# Shaping an antibody against a basic patch on a UPF0102 protein

An arginine, set in a loop just beyond a helix, meets both chains of the starting antibody Fv. It belongs to the target, UPF0102 protein SAMN04487977_10139 from Spirochaetota. All structures here are modelled, so every effect on binding is a prediction, not a measurement.

Target: MNTKQIGDNGENRAVEYLISNGFAIIERNWRTKGGEVDIIAFKNDTIVFVEVKTLPNGTIDMIQRELNYQKRQRIIKTSKRFLLKHRQYSNSYIRFDVIVIDMPGLEPVYHIENAFTE

Starting Fv: VH: EVQLVESGAEVKKPGSSVKVSCKASGYTFSSYAIHWVRQAPGQGLEWMGGIDLRHDLIYYAQKFQGRVTITADESTSTAYMELSSLRSEDTAVYYCARSIDKYDYGMGVWGQGTTVTVSS VL: QSALTQPASVSGSLGQSVTISCTGTSSDVDILEIVSWYQQHPGKAPNLMIYEDDRLSGVSNRFSGSKSGNTASLTISGLQAEDEADYYCSSTTLNEPAVFGGGTKLTVL

Backbone model:
């Protein structure tokens, strides 16, 4: 499996996990000129912007390095753009999560709620 | 074919209210937003508020909060804007405008404008 | 007083190009995330010309929008007499779907 196929497989598994945990999937691969959000999900008046990371040789420290300040700012800005086009969520709670796929020492689909804030 | 037709010109006294109607045709009324924008003589455009019928959202510009009421009647495909406690500086042309589509709130279709004159 | 600042007037000669600026306040870093441009001839309703990167149907390709930093720009090339009008930028925030600049009067010399 090439890098794209590994990422697509991880994203599909993250979607299945979210659905099985009662989330509605609003959008996948939301893109702007400045960035992208892998999955946008909704549950209990909360819109959740989800970054998916497949890390088969990763460690917990790599999650923080992969989700550096610049990456977080791009996700936040891209998520704001989504909210401007989908105003039914303007009064919803907003959350940024990470789902880690296949990292040694963690569950195969590992969900980090509130991984960062604005 | 998409049209917004506004009610006729109004002359009002200070302290009264005005209600402008905006009759929509040529599209599915409940799927778009309607904005209200005014323009005083020789002045720029001023957004007053809007209604997004798809999501039952109503927005008011902070300047008009408490004086403006925006409603819609889906059975007649008509939006309404009511401005209360009128003053002379409320003399303006009042436009309704429809969003470009269901997701973008740009004002793609405009009514002809309703002149409201507030004089004592 | 608007969160979007435009020059009161600009002018250009027939066949030349002009640029109309629209500057957001420094306190709202996202005010220019989605920008649109309207043209208004005297006595007429405004007409949406550009929404983000897209010209509306029937709008000449002489009109283009761009943005850089905290400034959005409308460029009109090959100026014609009919381009003489007022031009408004507009943006959107989470709580206000539309915010207008003060407007710019374009005079074609």
């Amino acid at each position: 499996m090439n890098t794209k196929q590994i990422g697509d497989n991880g994203e599909n598994r993250a979607v299945e996990y979210l659905i099985s945990n009662g989330f509605a999937i609003i959008e996948r691969n939301w893109r702007t000129k400045g960035g992208e959000v892998d999955i946008i999900a909704f549950k209990n008046d909360t819109i959740v912007f989800v970054e998916v990371k497949t890390l088969p040789n990763g460690t917990i420290d790599m999650i923080q390095r992969e989700l550096n300040y610049q990456k977080r700012q791009r996700i936040i800005k891209t998520s704001k753009r989504f909210l401007l086009k989908h105003r039914q969520y303007s009064n919803s709670y907003i959350r940024f999560d990470v789902i880690v796929i296949d990292m040694p020492g963690l569950e195969p689909v590992y969900h980090i709620e509130n991984a960062f804030t604005e | 074919e998409v049209q917004l037709v506004e009610s006729g010109a109004e002359v009002k006294k200070p302290g009264s209210s005005v209600k402008v109607s905006c009759k929509a045709s040529g599209y599915t009324f409940s799927s778009y937003a309607i904005h209200w924008v005014r323009q005083a003589p020789g002045q720029g455009l001023e957004w007053m508020g809007g209604i997004d019928l798809r999501h039952d959202l109503i927005y008011y510009a902070q300047k008009f909060q408490g004086r403006v009421t925006i409603t819609a009647d889906e059975s007649t495909s008509t939006a309404y804007m009511e401005l209360s406690s009128l003053r002379s500086e409320d003399t303006a042309v009042y436009y309704c405008a429809r969003s470009i589509d269901k997701y973008d709130y740009g004002m793609g279709v405009w009514g002809q404008g309703t002149t409201v004159t507030v004089s004592s | 007083q608007s969160a979007l600042t435009q020059p009161a007037s600009v002018s250009g000669s027939l066949g030349q190009s002009v640029t109309i600026s629209c500057t957001g306040t420094s306190s709202d870093v996202d005010i220019l995330e989605i920008v649109s441009w309207y043209q208004q001839h005297p006595g007429k309703a405004p007409n949406l010309m550009i929404y983000e990167d897209d010209r509306l149907s029937g709008v000449s390709n002489r009109f283009s929008g761009s943005k850089s930093g905290n400034t959005a720009s409308l460029t009109i090339s090959g100026l014609q007499a009919e381009d003489e009008a007022d031009y408004y930028c507009s943006s959107t925030t989470l709580n206000e779907p539309a915010v207008f600049g003060g407007g710019t009067k374009l005079t074609v010399l």

Binder residues are marked HC (heavy chain) or LC (light chain), and unmarked residues are the target's. Numbering is sequential along each chain.

At the start, that arginine, R87, lies against HC L57, HC Y59, HC Y105 and CDR-L3. The helix presents K77, K80, R81 and K85 to acidic binder residues, along with the hydrophobic L83 and L84. Each candidate is made from the template, the best design so far, and compared with it.

## LC P97→W

Problem: What does tryptophan do in place of this CDR-L3 proline?

Solution: The candidate ranks higher and becomes the template. Proline rests against R87, whereas tryptophan only grazes it. HC Y59 leaves R87 to hydrogen-bond with N91, and HC L57 meets S90, so the benefit may be indirect.

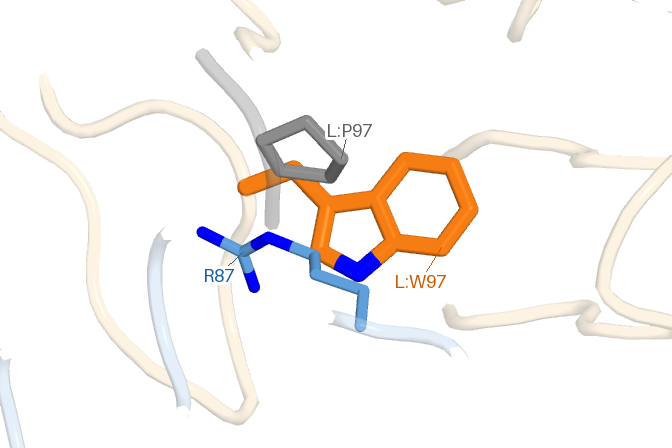
LC P97→W beside R87, with the old side chain gray, the new one orange and target residues blue. Here and below, any dashes link polar atoms that lie close in one sampled model; a bond that most other predictions lack is treated as absent in the text.

## LC D30→E

Problem: Does a longer acid matter in CDR-L1?

Solution: The ranking is about level, and the template stays. Aspartate forms salt bridges with K77 and K80. Glutamate keeps only the K80 contacts, while HC Y59 gains a hydrogen bond to the S90 backbone, perhaps compensating.

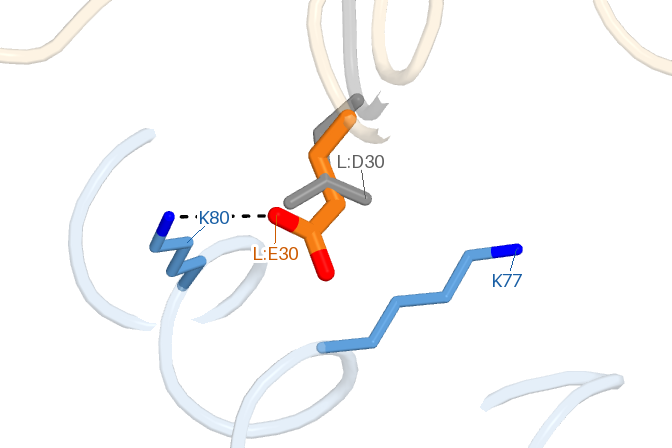
LC D30→E with K77 and K80.

## LC D30→T + LC I34→M

Problem: How does CDR-L1 fare with threonine and methionine?

Solution: It ranks far lower. Threonine touches K77 and K80 without aspartate's salt bridges, and methionine keeps isoleucine's contact with L84 but not K85. LC E52 also loses its bridge to K85. Reduced charge pairing is a plausible cause, though neither swap is isolated.

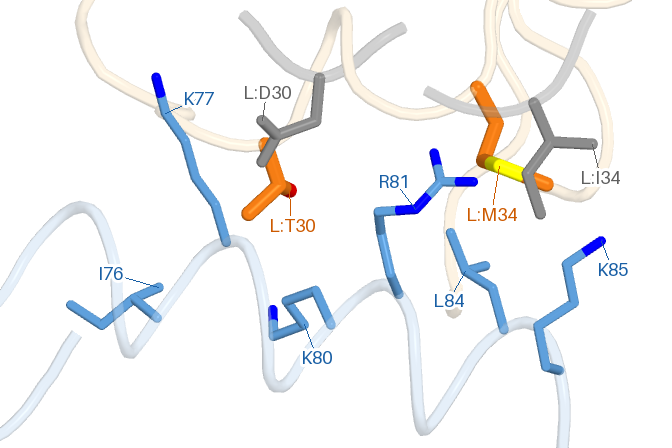
LC D30→T + LC I34→M with K77, K80, L84 and K85.

## HC H55→Y + LC V29→L

Problem: What follows from larger side chains in CDR-H2 and CDR-L1?

Solution: The pair is predicted to strengthen binding, and both swaps enter the template. Histidine meets only Q88, while tyrosine also lies against R87. LC position 29 makes no lasting target contact before or after. The broader ring may help, but the swaps cannot be credited separately.

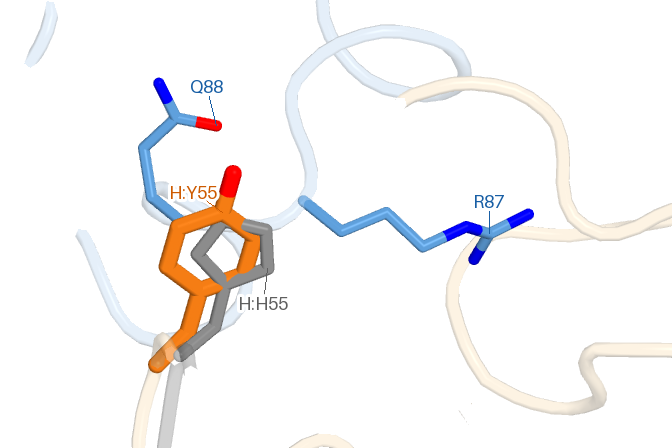
HC H55→Y with R87 and Q88.

## LC T92→Y + LC W97→D

Problem: What if CDR-L3 gains one ring and trades another for an acid?

Solution: This candidate ranks far lower. In the template, LC T92 hydrogen-bonds to R87 and LC W97 rests against it. The variant cannot be placed reliably, so no new contacts explain the drop.

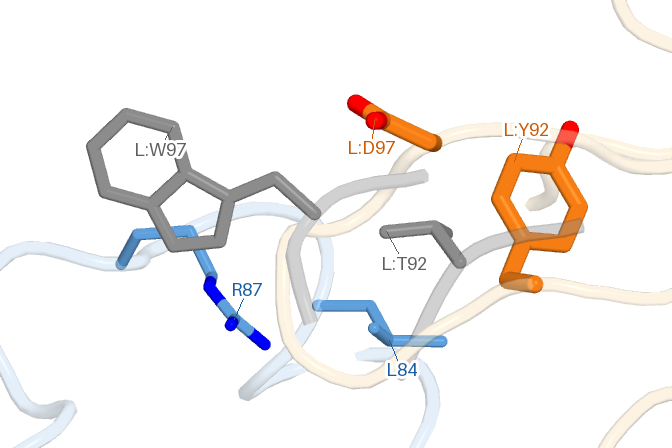
LC T92→Y + LC W97→D with L84 and R87.

## HC Y55→L + HC Y103→W

Problem: How do leucine in CDR-H2 and tryptophan in CDR-H3 compare with tyrosines?

Solution: Together they are predicted to weaken binding. Leucine retains R87 and Q88. Tryptophan brushes L84 and K85 as tyrosine does, and also skims Q88. The light chain even gains contacts, so the interface offers no clear explanation.

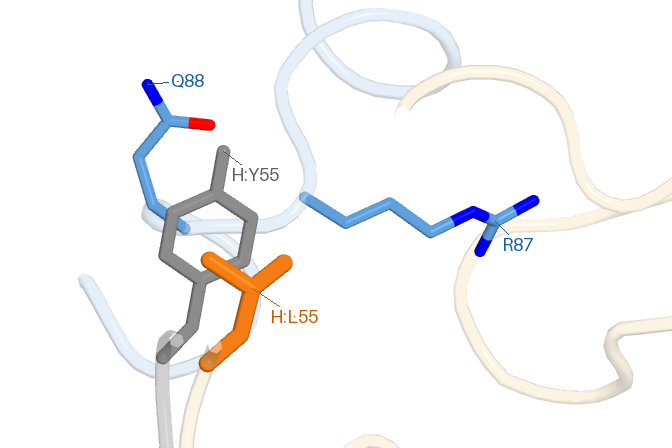
HC Y55→L with R87 and Q88.

## HC Y103→Q + LC T92→D

Problem: What comes of an amide in CDR-H3 and an acid in CDR-L3?

Solution: The result ranks higher and is the new template. Where tyrosine only grazes the helix, glutamine lies against K85 and hydrogen-bonds to its backbone. Aspartate gives up threonine's hydrogen bond to R87, though its charge may suit the basic surroundings. Elsewhere, LC L29 settles against I76 and K80, LC E33 gains a backbone hydrogen bond with R81, and LC D30 loses its K80 bridge. Either swap could be responsible.

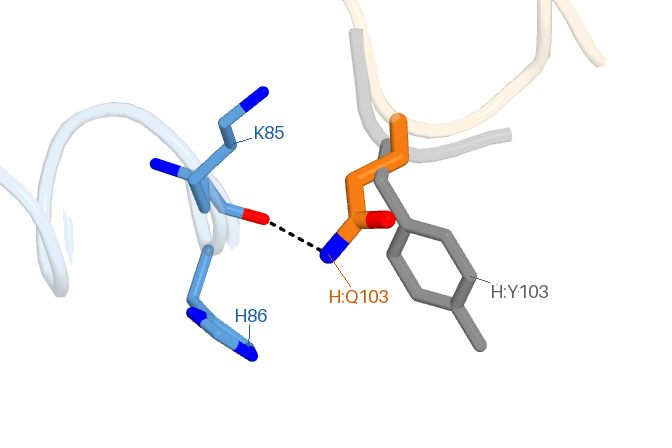
HC Y103→Q with K85 and H86.

## LC E52→D + LC D53→S

Problem: What happens when one CDR-L2 acid is shortened and its neighbour made neutral?

Solution: Binding is predicted to weaken greatly. The shorter acid keeps the salt bridge to R81 but loses K85, and serine drops the bridge from LC D53 to K33. The pose shifts and LC L29 leaves the helix. Both reach and charge may matter here.

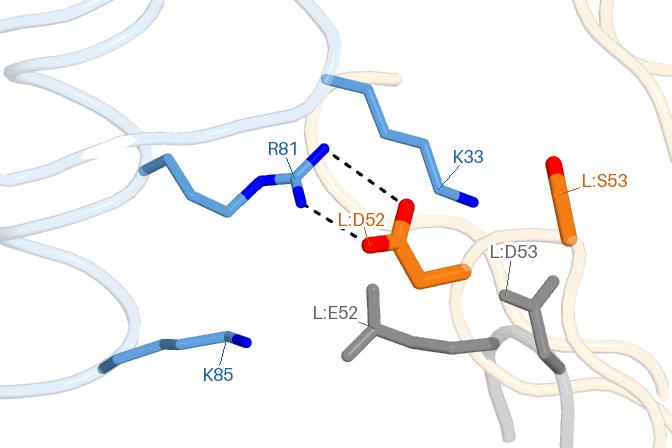
LC E52→D + LC D53→S with K33, R81 and K85.

## LC L94→F

Problem: How does an aromatic ring compare with leucine in CDR-L3?

Solution: It ranks lower. Both side chains touch K80, L83 and L84, but LC L29 and LC D30 lose their packing against the helix, even as the latter regains its K80 bridge. The bulkier ring may disturb how CDR-L1 sits.

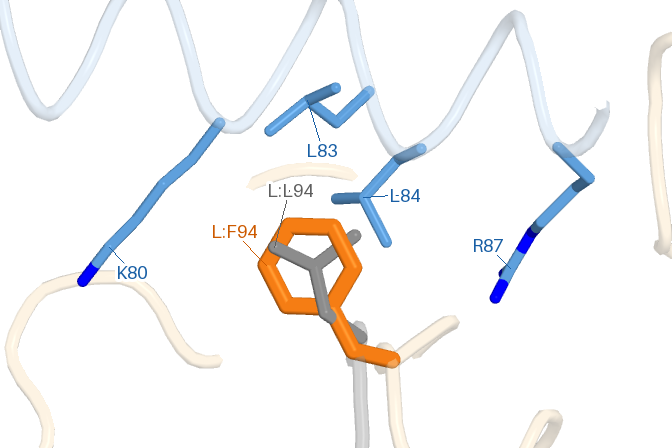
LC L94→F with K80, L83, L84 and R87.

## HC Q103→W + LC T93→W

Problem: What does a new tryptophan in each CDR3 do?

Solution: The candidate ranks far lower. HC W103 lacks glutamine's hydrogen bond and only skims L84 and K85. LC W93 preserves the backbone hydrogen bond with R87, but the LC L29 packing and the bridge from LC E33 to K77 disappear. The added bulk probably fits poorly at one or both sites.

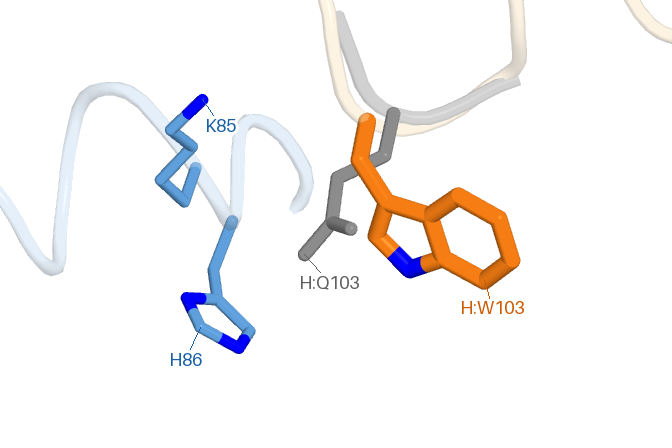
HC Q103→W with K85 and H86.

## HC D56→F

Problem: Does replacing a CDR-H2 acid with phenylalanine change things?

Solution: Predicted binding is essentially unchanged, and the template is kept. Either residue makes only glancing contact with N91, which suggests a peripheral position.

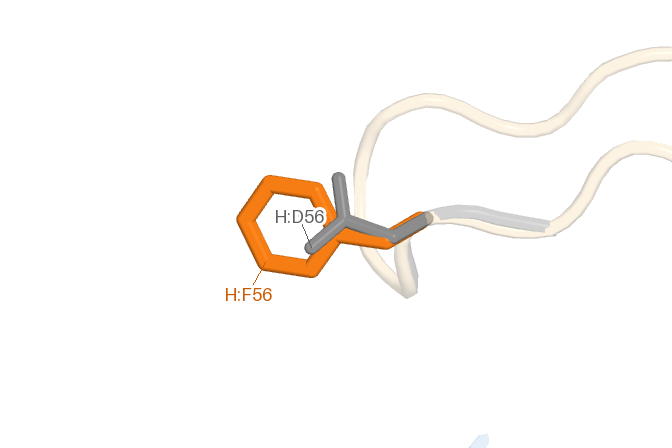
HC D56→F, with no target residue close enough to draw.

## LC Y51→V

Problem: What is the effect of a smaller framework residue beside CDR-L2?

Solution: The swap is predicted to weaken binding sharply. Tyrosine just brushes K85, and valine just brushes K33. Yet the pose moves, LC E52 loses K85, and LC L29 loses I76 and K80. Tyrosine may therefore support the arrangement of other contacts.

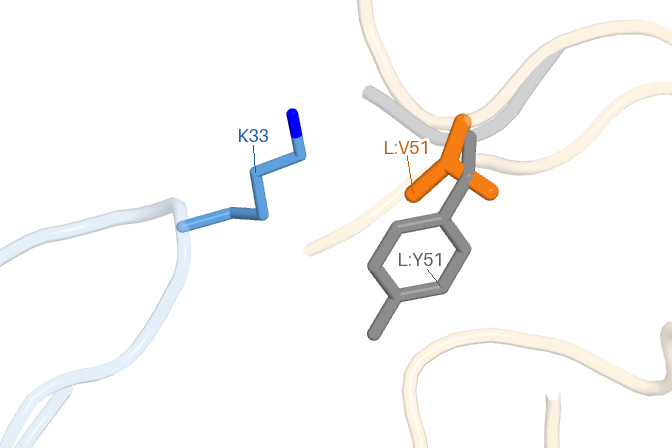
LC Y51→V near K33, with the old binder laid onto the new pose.

## HC Y55→H + HC D104→P

Problem: What if histidine returns to CDR-H2 while proline enters CDR-H3?

Solution: The pair ranks far lower. The template's tyrosine covers R87 and Q88, and its aspartate pairs with K85. Proline removes that charge and constrains the backbone, but the variant's placement is too uncertain to establish a cause.

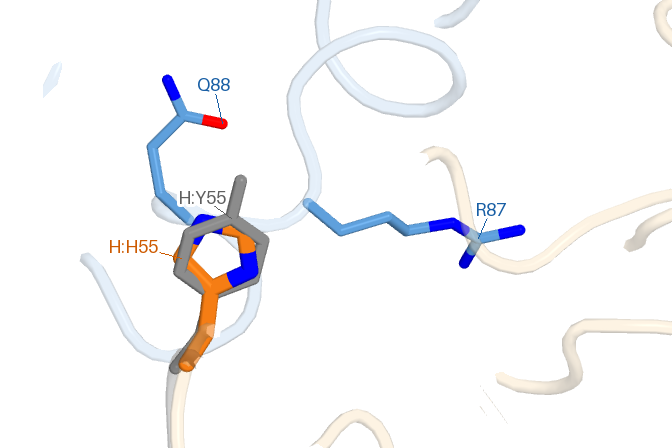
HC Y55→H with R87 and Q88, the variant laid onto the template's pose.

## HC Y105→R + LC D30→R

Problem: How do arginines fare in CDR-H3 and CDR-L1?

Solution: They are predicted to weaken binding greatly. The tyrosine's contact with R87 and the aspartate's with K80 vanish, and neither arginine finds a steady partner. HC D104 switches from K85 to R87, which also comes near the like-charged HC R54. Repulsion from this basic surface probably contributes.

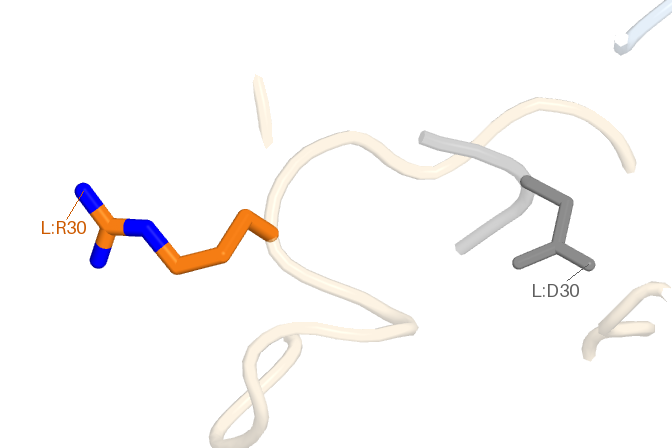
LC D30→R, with the old binder laid onto the new pose and no target residue close enough to draw.

## HC Y55→T + HC Y105→W

Problem: What if one tyrosine beside R87 shrinks and another grows?

Solution: This combination ranks far lower. Threonine keeps Q88 but loses R87, which tryptophan still touches. HC L57 also parts from S90, and LC L29 from K80. A looser fit around the target loop may be to blame.

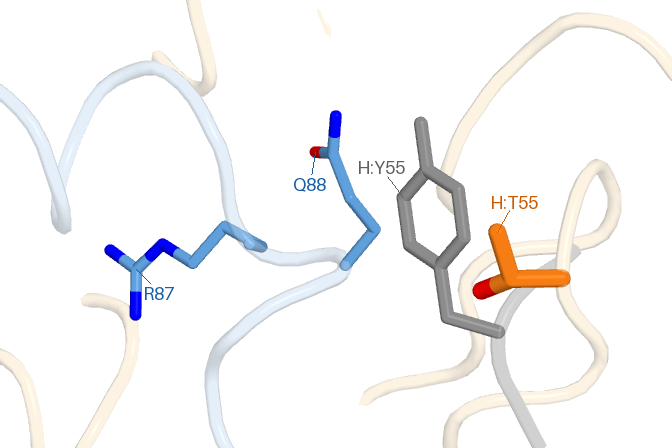
HC Y55→T with R87 and Q88.

## LC Y51→T + LC E52→R

Problem: What follows from a framework threonine and a charge reversal in CDR-L2?

Solution: The candidate ranks far lower. It removes the tyrosine near K85 and the glutamate that bridges R81 and K85. Arginine would be expected to repel both, but no dependable pose is available to confirm this.

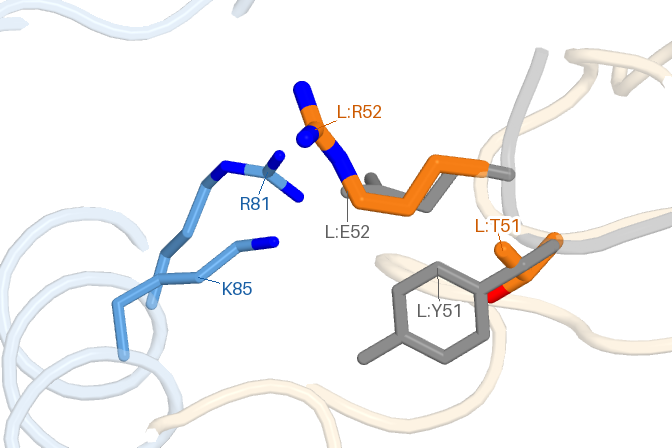
LC Y51→T + LC E52→R with R81 and K85, the variant laid onto the template's pose.

## What this target wants

The best design carries HC H55→Y + HC Y103→Q + LC V29→L + LC T92→D + LC P97→W. It ranks far higher than the start, and its interface is modelled with confidence.

Final Fv: VH: EVQLVESGAEVKKPGSSVKVSCKASGYTFSSYAIHWVRQAPGQGLEWMGGIDLRYDLIYYAQKFQGRVTITADESTSTAYMELSSLRSEDTAVYYCARSIDKQDYGMGVWGQGTTVTVSS VL: QSALTQPASVSGSLGQSVTISCTGTSSDLDILEIVSWYQQHPGKAPNLMIYEDDRLSGVSNRFSGSKSGNTASLTISGLQAEDEADYYCSSDTLNEWAVFGGGTKLTVL

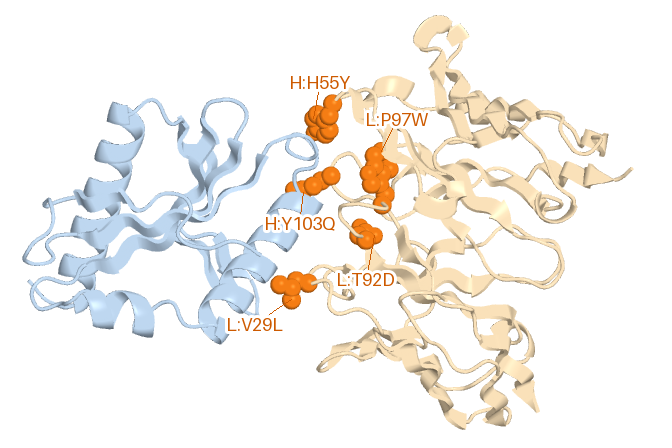
The final complex, with the target pale blue, the binder pale orange and side chains changed from the start as orange spheres.

The predictions favor acids that reach the target's basic residues: LC E33 for K77 and R81, LC E52 for R81 and K85, HC D104 for K85, and LC D53 for K33. Either acid serves at LC position 30. Along the helix they favor aliphatic side chains, with LC L29 against I76 and K80, LC I34 against L84 and K85, and LC L94 against K80, L83 and L84.

Around R87, the favored design places the rings of HC Y55, HC Y105 and LC W97, together with HC L57. Hydrogen bonds complete the fit, from HC Q103 to the K85 backbone, HC Y59 to S90 and N91, and the LC T93 backbone to R87.

The predictions disfavor phenylalanine at LC position 94 and shrinking LC Y51, even though that tyrosine hardly meets the target. On the less direct evidence of paired swaps, they also argue against adding positive charge, removing or shortening the bridging acids, and placing tryptophan at HC position 103.